Designing a Minibinder for a Mycoplasmopsis Mobile Element Protein

Our target is the mobile element protein from Mycoplasmopsis columbinasalis, or possibly one domain of it.

Here is the target sequence: MEFSHLNLTKARAALEPLRQLNNKEYNRLRHKILTIEDNTQVLAERMGWYQNGKPLFLQKKELLLIEEINKVLARQKREAAKNNNKEAANVST

And here is the binder we start from: PSPEERERIRKKLIKTLETLLKVIEDPELRKKIREAKEALENNGLSKKTMEKVMNVFKEVVDDVIDMPKVFPELVDVMEDLMKLMQ

Computed backbone of the complex, before any changes:
């Protein structure tokens, strides 16, 4: 019932630096996080699957999502530096 | 539930397992999905078969929870199965 308070806090924090580097990828991954949060709530509500407020597998999914975010972030930092060679240092990233 | 409703749910479970085979790539998980499908085809909705199918669904949820076409189908049929198992 209470999964309306579920928030993948660590994944959201890991994603934030990407917002300035590549807004398109940021939004894609943000929507993925939102989908997981919403669908976990649906699952919990319809199935009654609670373990201290969330399903056990969700923590593993968050770790895997953080790994994906970090790989995307590393790639985008290299691409942004290349694309904005002279400007990359001036932008608050 | 009526024999007609049980048969409808059995077919729905089989259809959902087929949908999962279209999206799941892990060979061990695919084997479990196929085995659950075969159990439904051969043994119907026995208690043992329903437990096997539910366990497979629990194993695949993490893989499809972010798939907007697959996840709703899975949850619907998991709810139906849970009600039969009560």
């Amino acid at each position: 019932m209470e999964f309306s308070h579920l928030n993948l806090t660590k994944a959201r924090a890991a994603l934030e630096p990407l917002r300035q580097l590549n807004n398109k990828e940021y939004n894609r991954l943000r929507h993925k996080i939102l989908t997981i949060e919403d669908n976990t709530q649906v699952l919990a509500e319809r199935m009654g699957w609670y373990q201290n407020g969330k399903p056990l597998f969700l923590q593993k999914k968050e770790l895997l999502l953080i790994e994906e975010i970090n790989k995307v972030l590393a790639r985008q930092k290299r691409e942004a530096a290349k694309n904005n060679n002279k400007e990359a240092a001036n932008v608050s990233t | 539930p009526s024999p007609e409703e049980r048969e409808r749910i059995r077919k729905k479970l089989i259809k959902t397992l087929e949908t999962l085979l279209k999206v799941i790539e892990d060979p061990e998980l695919r084997k479990k999905i196929r085995e659950a499908k075969e159990a439904l085809e051969n043994n119907g909705l026995s208690k043992k078969t329903m437990e096997k199918v539910m366990n497979v669904f629990k194993e695949v949820v993490d893989d499809v929870i972010d798939m907007p076409k697959v996840f709703p189908e899975l949850v619907d049929v998991m709810e139906d199965l849970m009600k039969l198992m009560q």

Every gain, loss and unchanged result that follows is a computational estimate, as is every structure, and none has been measured.

We begin with two changes to the binder, Asp62 to Glu and Ile65 to Gly. With both introduced, the predicted affinity for the target falls sharply. In the starting design, Asp62 sits in the binder's third helix, against the target's Phe57 and Lys61. Ile65, in the loop that follows, lies on the target's Asn39, Thr40 and Phe57, and its backbone makes a hydrogen bond to Asn39. The new design has no reliable placement on the target, so we have no new contacts to inspect. Glutamate only lengthens an acidic side chain, whereas glycine removes a hydrophobic one and loosens the backbone. That makes glycine the natural suspect, but this design cannot separate the two. We keep the starting design.

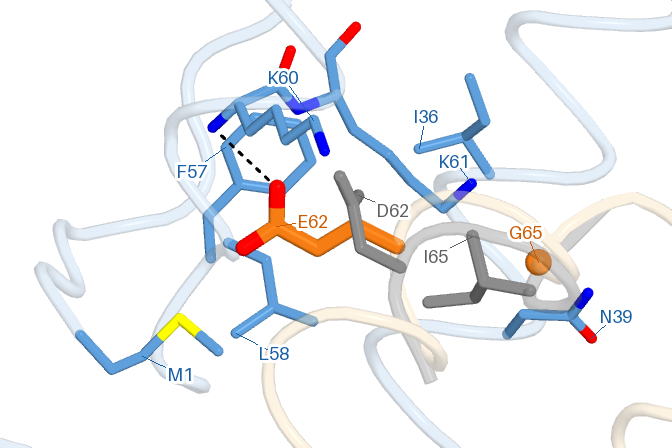
Asp62 to Glu and Ile65 to Gly near the target's Ile36, Asn39, Phe57 and Lys61, with old side chains in gray, new ones in orange and target residues in blue. The close-ups each come from a single predicted structure, whose polar contacts are dashed; the text follows the consensus of the predictions, so the two can differ.

Next we change the binder's Phe71 to Lys. Relative to the starting design, this is likely very detrimental to binding. Phe71 belongs to the fourth helix and rests against the target's Asn39 and Val42. With lysine there, the binder's position becomes uncertain. A plausible reading is that this patch needs a nonpolar cover, and that a charged group is costly to shield from water.

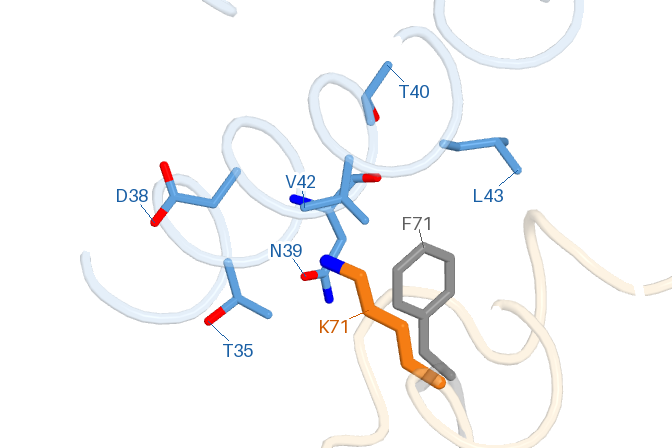
Phe71 to Lys, laid onto the earlier design's pose, near the target's Asn39, Val42 and Leu43.

Now we pair Ile65 to Gln with Met78 to Tyr. This yields a binder predicted to grip the target far less firmly than the starting design. Met78, in the fourth helix, normally nestles against the target's Met47 and Trp49. So we have put a polar amide in the loop and replaced a flexible side chain with a rigid ring, and no dependable pose emerges. Either change could be responsible.

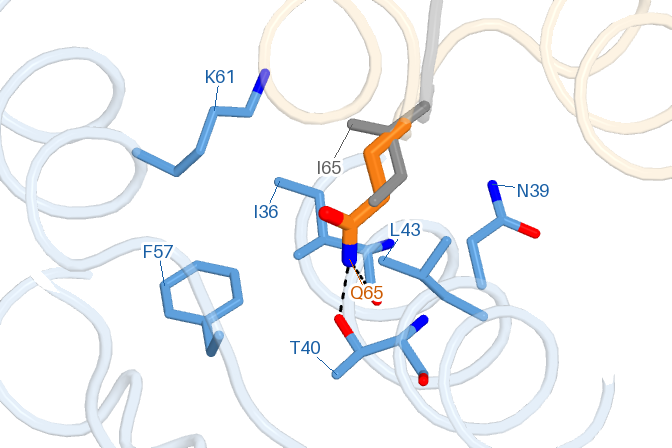
Ile65 to Gln near the target's Ile36, Asn39, Thr40 and Phe57.

What about Ile65 to Gln alone? Owing to this change, the modelled complex weakens, though less severely than with the pair. Again the binder cannot be placed with confidence. Glutamine could in principle keep the backbone hydrogen bond to the target's Asn39, so the loss probably reflects the missing branched, hydrophobic side chain. The comparison also suggests that Tyr78 added harm of its own, although we have not seen it alone.

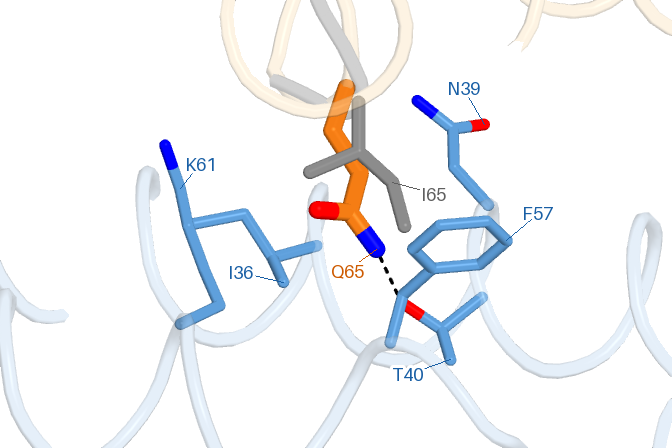
Ile65 to Gln near the target's Asn39, Thr40, Phe57 and Lys61.

We turn to the binder's first helix and change Lys12 to Arg. The predicted result is parity with the starting design. Neither side chain has any lasting contact with the target, and the positive charge is preserved, so there is little reason for binding to respond. We leave the lysine in place.

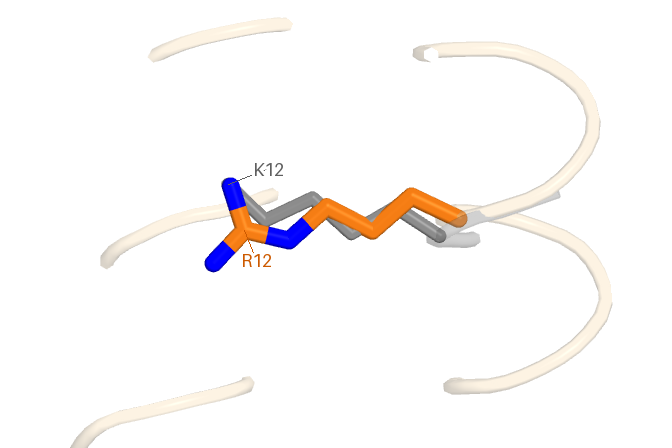
Lys12 to Arg, with no target residue close enough to be drawn.

Back in the fourth helix, we change Phe71 to Ser. This likely disfavors complex formation, and strongly. The ring that covered the target's Asn39 and Val42 gives way to a small hydroxyl group, and the pose is again unresolved. Serine carries no charge, so lysine's charge cannot be the whole story at this position. What both replacements give up is a substantial nonpolar surface.

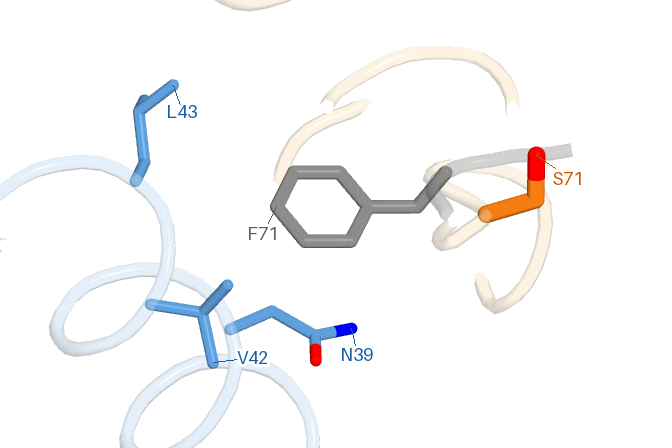
Phe71 to Ser, laid onto the earlier design's pose, near the target's Asn39, Val42 and Leu43.

Further along that helix, we change Met82 to Ser. With serine introduced, the predicted affinity holds about steady. Methionine lay against the target's Met47, which serine only grazes, and elsewhere the binder's Asp62 picks up contact with the target's Leu58. A large hydrophobic residue seems dispensable at position 82, unless that new contact compensates. The starting design remains the best design so far.

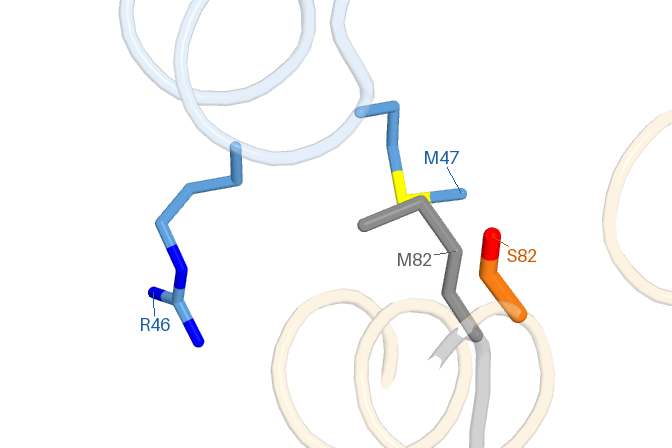
Met82 to Ser beside the target's Arg46 and Met47.

Next comes the binder's Asp62 to Pro. Relative to the best design so far, this is likely beneficial for binding. Proline keeps aspartate's contacts with the target's Phe57 and Lys61 and adds a backbone hydrogen bond to that lysine. The binder's Ile65 now reaches the same lysine too. Proline often disrupts helices, but here it sits near the end of one, where it may help shape the turn into the loop. Its nonpolar ring may also suit the target's Phe57 better than a carboxylate does. We carry Pro62 forward.

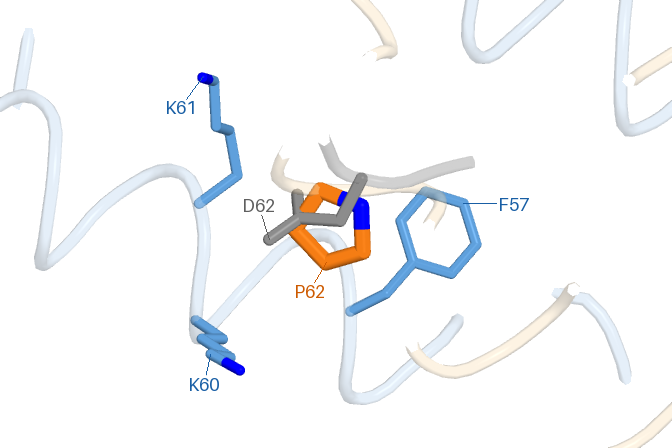
Asp62 to Pro beside the target's Phe57, Lys60 and Lys61.

One turn earlier in the third helix, we change Lys58 to Trp. This yields a binder predicted to grip the target more firmly than the best design so far. Lysine touched only the target's Trp49. Tryptophan keeps that contact and spreads across the target's Leu43, Met47 and Phe57 as well. These residues form a hydrophobic patch, and a broad aromatic ring is well suited to covering it. The binder's Met78 loses touch with the target's Trp49, apparently an affordable price. Trp58 joins Pro62.

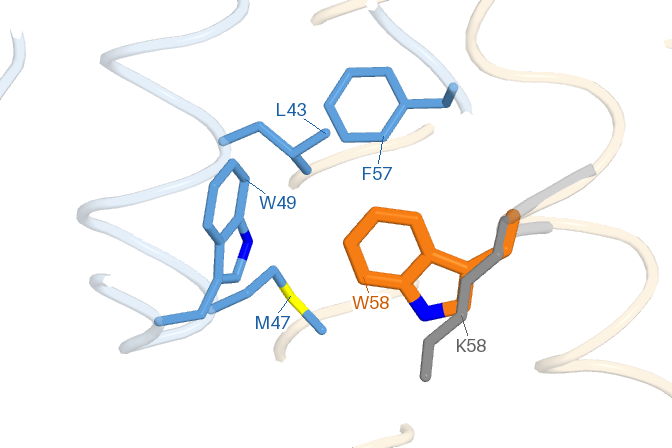
Lys58 to Trp among the target's Leu43, Met47, Trp49 and Phe57.

On that background we change the binder's Phe71 to Asp. Owing to this change, the modelled complex weakens greatly. In the best design so far, the phenylalanine leans on the target's Asn39, and with aspartate the binder has no trustworthy pose. A positive, a neutral polar and a negative side chain have now all fared badly here, which points to a need for hydrophobic character. Phenylalanine stays.

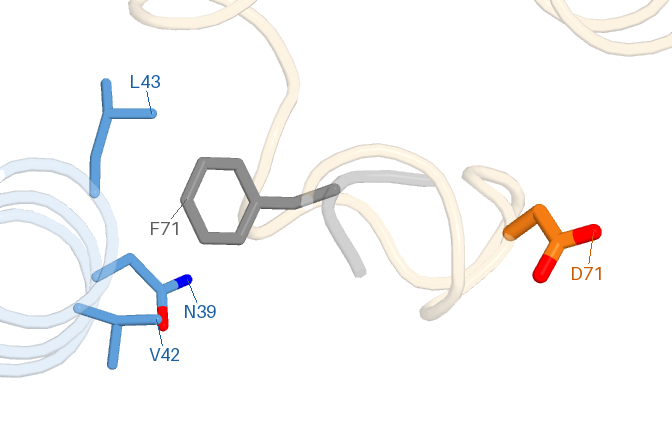
Phe71 to Asp, laid onto the earlier design's pose, near the target's Asn39, Val42 and Leu43.

Now we combine Phe71 to Met with Met82 to Gln. The predicted result is a gain over the best design so far. Met71 keeps the contact with the target's Asn39 and also reaches Leu43, so an aromatic ring is evidently not required, and a flexible hydrophobic chain may fit well. Gln82 still lies against the target's Met47 and adds a hydrogen bond to its backbone.

The surroundings adjust too. The backbone of the binder's Met67 forms a hydrogen bond to the target's Asn39, the binder's Pro68 meets the target's Thr35, and the binder's Val75 meets the target's Leu43. Meanwhile the binder's Asp66 loses its salt bridge with the target's Lys61. Neither change was made alone, so we cannot divide the credit, and both go forward.

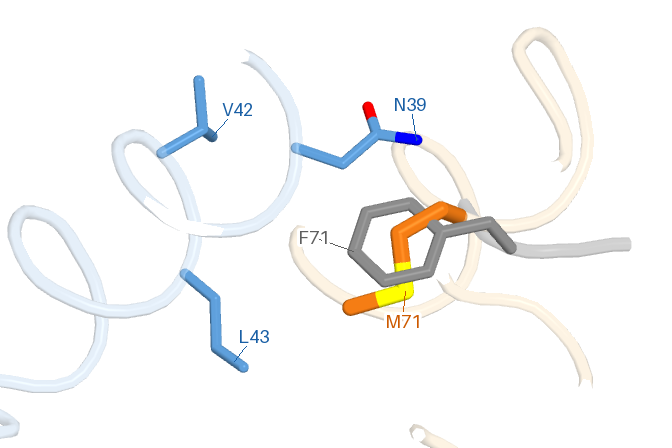
Phe71 to Met beside the target's Asn39, Val42 and Leu43.

Then we change Asp76 to Trp, also in the fourth helix. This likely leaves complex formation about as it was. Aspartate formed a salt bridge with the target's Arg46, while tryptophan finds no stable contact with the target. That bridge seems to contribute little, perhaps because water competes for both charges. We retain Asp76.

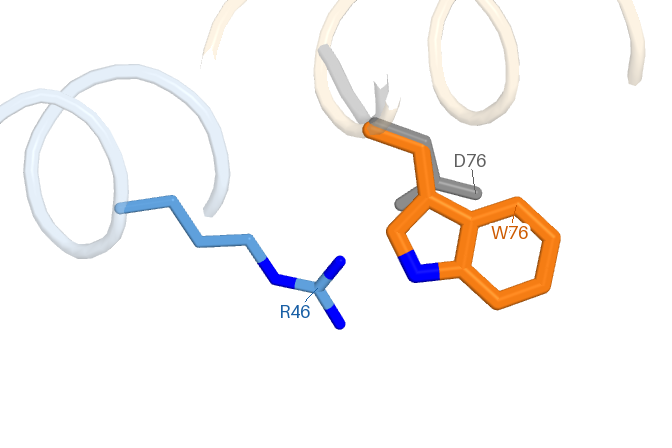
Asp76 to Trp near the target's Arg46.

At the end of the third helix, we change Val64 to Tyr. With tyrosine introduced, the predicted affinity drops steeply. Valine only brushes the target's Asn39, yet the new design has no credible placement, so the contacts do not explain the result. Perhaps the larger ring disturbs the binder's own packing or the neighboring loop. We keep valine.

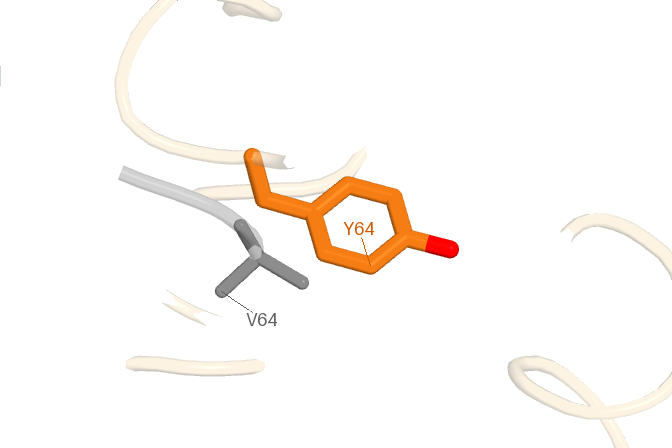
Val64 to Tyr, with no target residue close enough to be drawn.

Next we change the fourth helix's Glu79 to Gln. Relative to the best design so far, this is likely neutral for binding. Glutamate had a salt bridge with the target's Arg46 at the start, but by now it simply rests against that residue. Glutamine keeps the contact and makes hydrogen bonds to both the arginine's side chain and its backbone. These may merely replace bonds to water or offset the lost charge attraction. Glu79 stays.

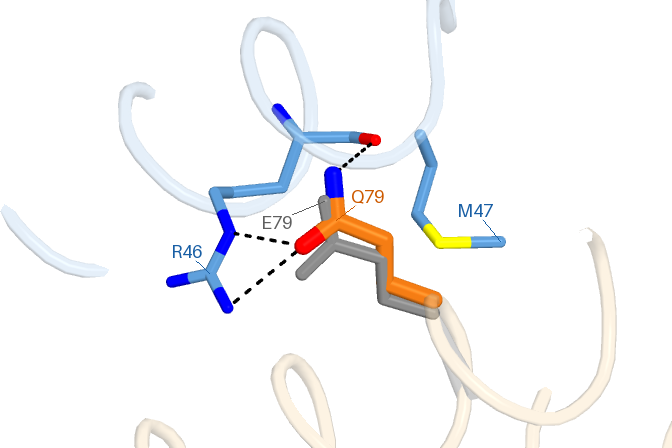
Glu79 to Gln beside the target's Arg46 and Met47.

Returning to the loop, we change Ile65 to Ser. This yields a binder expected to hold the target much less firmly than the best design so far. Isoleucine by now touches the target's Ile36, Asn39, Thr40 and Lys61, and retains its backbone hydrogen bond to Asn39. With serine, no convincing pose is found. As with glutamine and the glycine-containing design, the likely problem is the loss of a hydrophobic anchor, so we keep Ile65.

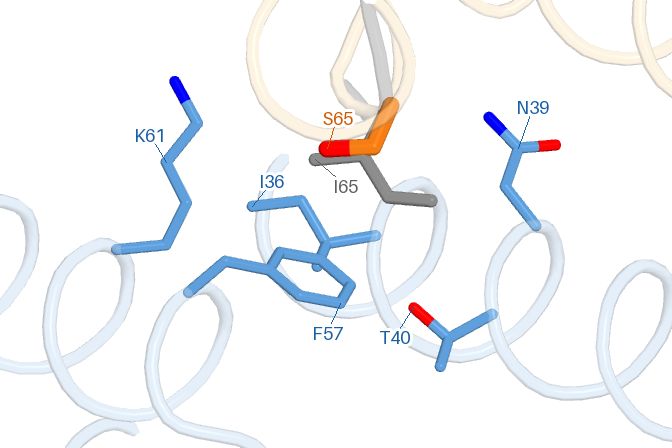
Ile65 to Ser, laid onto the earlier design's pose, near the target's Ile36, Asn39, Thr40 and Lys61.

We also try the binder's Trp58 to Arg. Owing to this change, the modelled complex weakens considerably. Tryptophan covered the target's Leu43, Met47 and Trp49, whereas arginine touches only Trp49, as the original lysine did. Elsewhere, the binder's Val61 trades the target's Phe57 for Trp49, and the binder's Asp66 gains a salt bridge with the target's Lys32. The binder's Ile65 leaves the target's Thr40, and the binder's Met67 loses its hydrogen bond to the target's Asn39. It appears that a long, charged side chain cannot replace the broad ring, and that the effects spread into the loop.

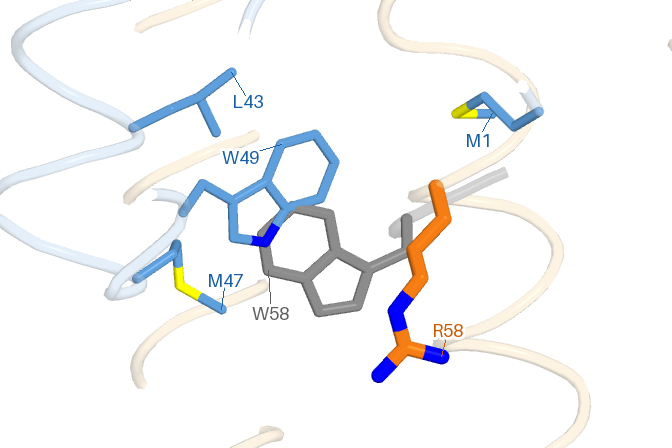
Trp58 to Arg near the target's Leu43, Met47 and Trp49.

The best design overall therefore carries Lys58 to Trp, Asp62 to Pro, Phe71 to Met and Met82 to Gln. It is predicted to bind far better than the starting design, with a confidently modelled interface.

Here is its sequence: PSPEERERIRKKLIKTLETLLKVIEDPELRKKIREAKEALENNGLSKKTMEKVMNVFWEVVPDVIDMPKVMPELVDVMEDLQKLMQ

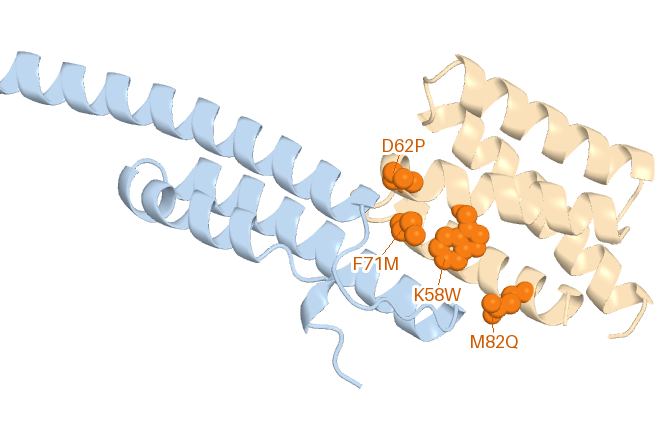
The whole final complex, with the target in pale blue, the binder in pale orange and the side chains that differ from the start as orange spheres.

So what does this target want from a binder? The predictions favor hydrophobic coverage, with tryptophan at binder position 58 over the target's Leu43, Met47 and Trp49, supported by the binder's Val61, Val75 and Met78. They favor proline at binder position 62 against the target's Phe57, and isoleucine at 65 and a sizeable nonpolar residue such as methionine at 71, both beside the target's Asn39. That asparagine also makes hydrogen bonds with the backbone of the binder's loop.

The predictions are more forgiving at binder positions 76 and 79, facing the target's Arg46, and at 82, where polar residues are accepted and glutamine can bond to the backbone of the target's Met47. They argue against polar or charged replacements at binder positions 65 and 71, a positive side chain at 58, and tyrosine at 64 or, less certainly, at 78.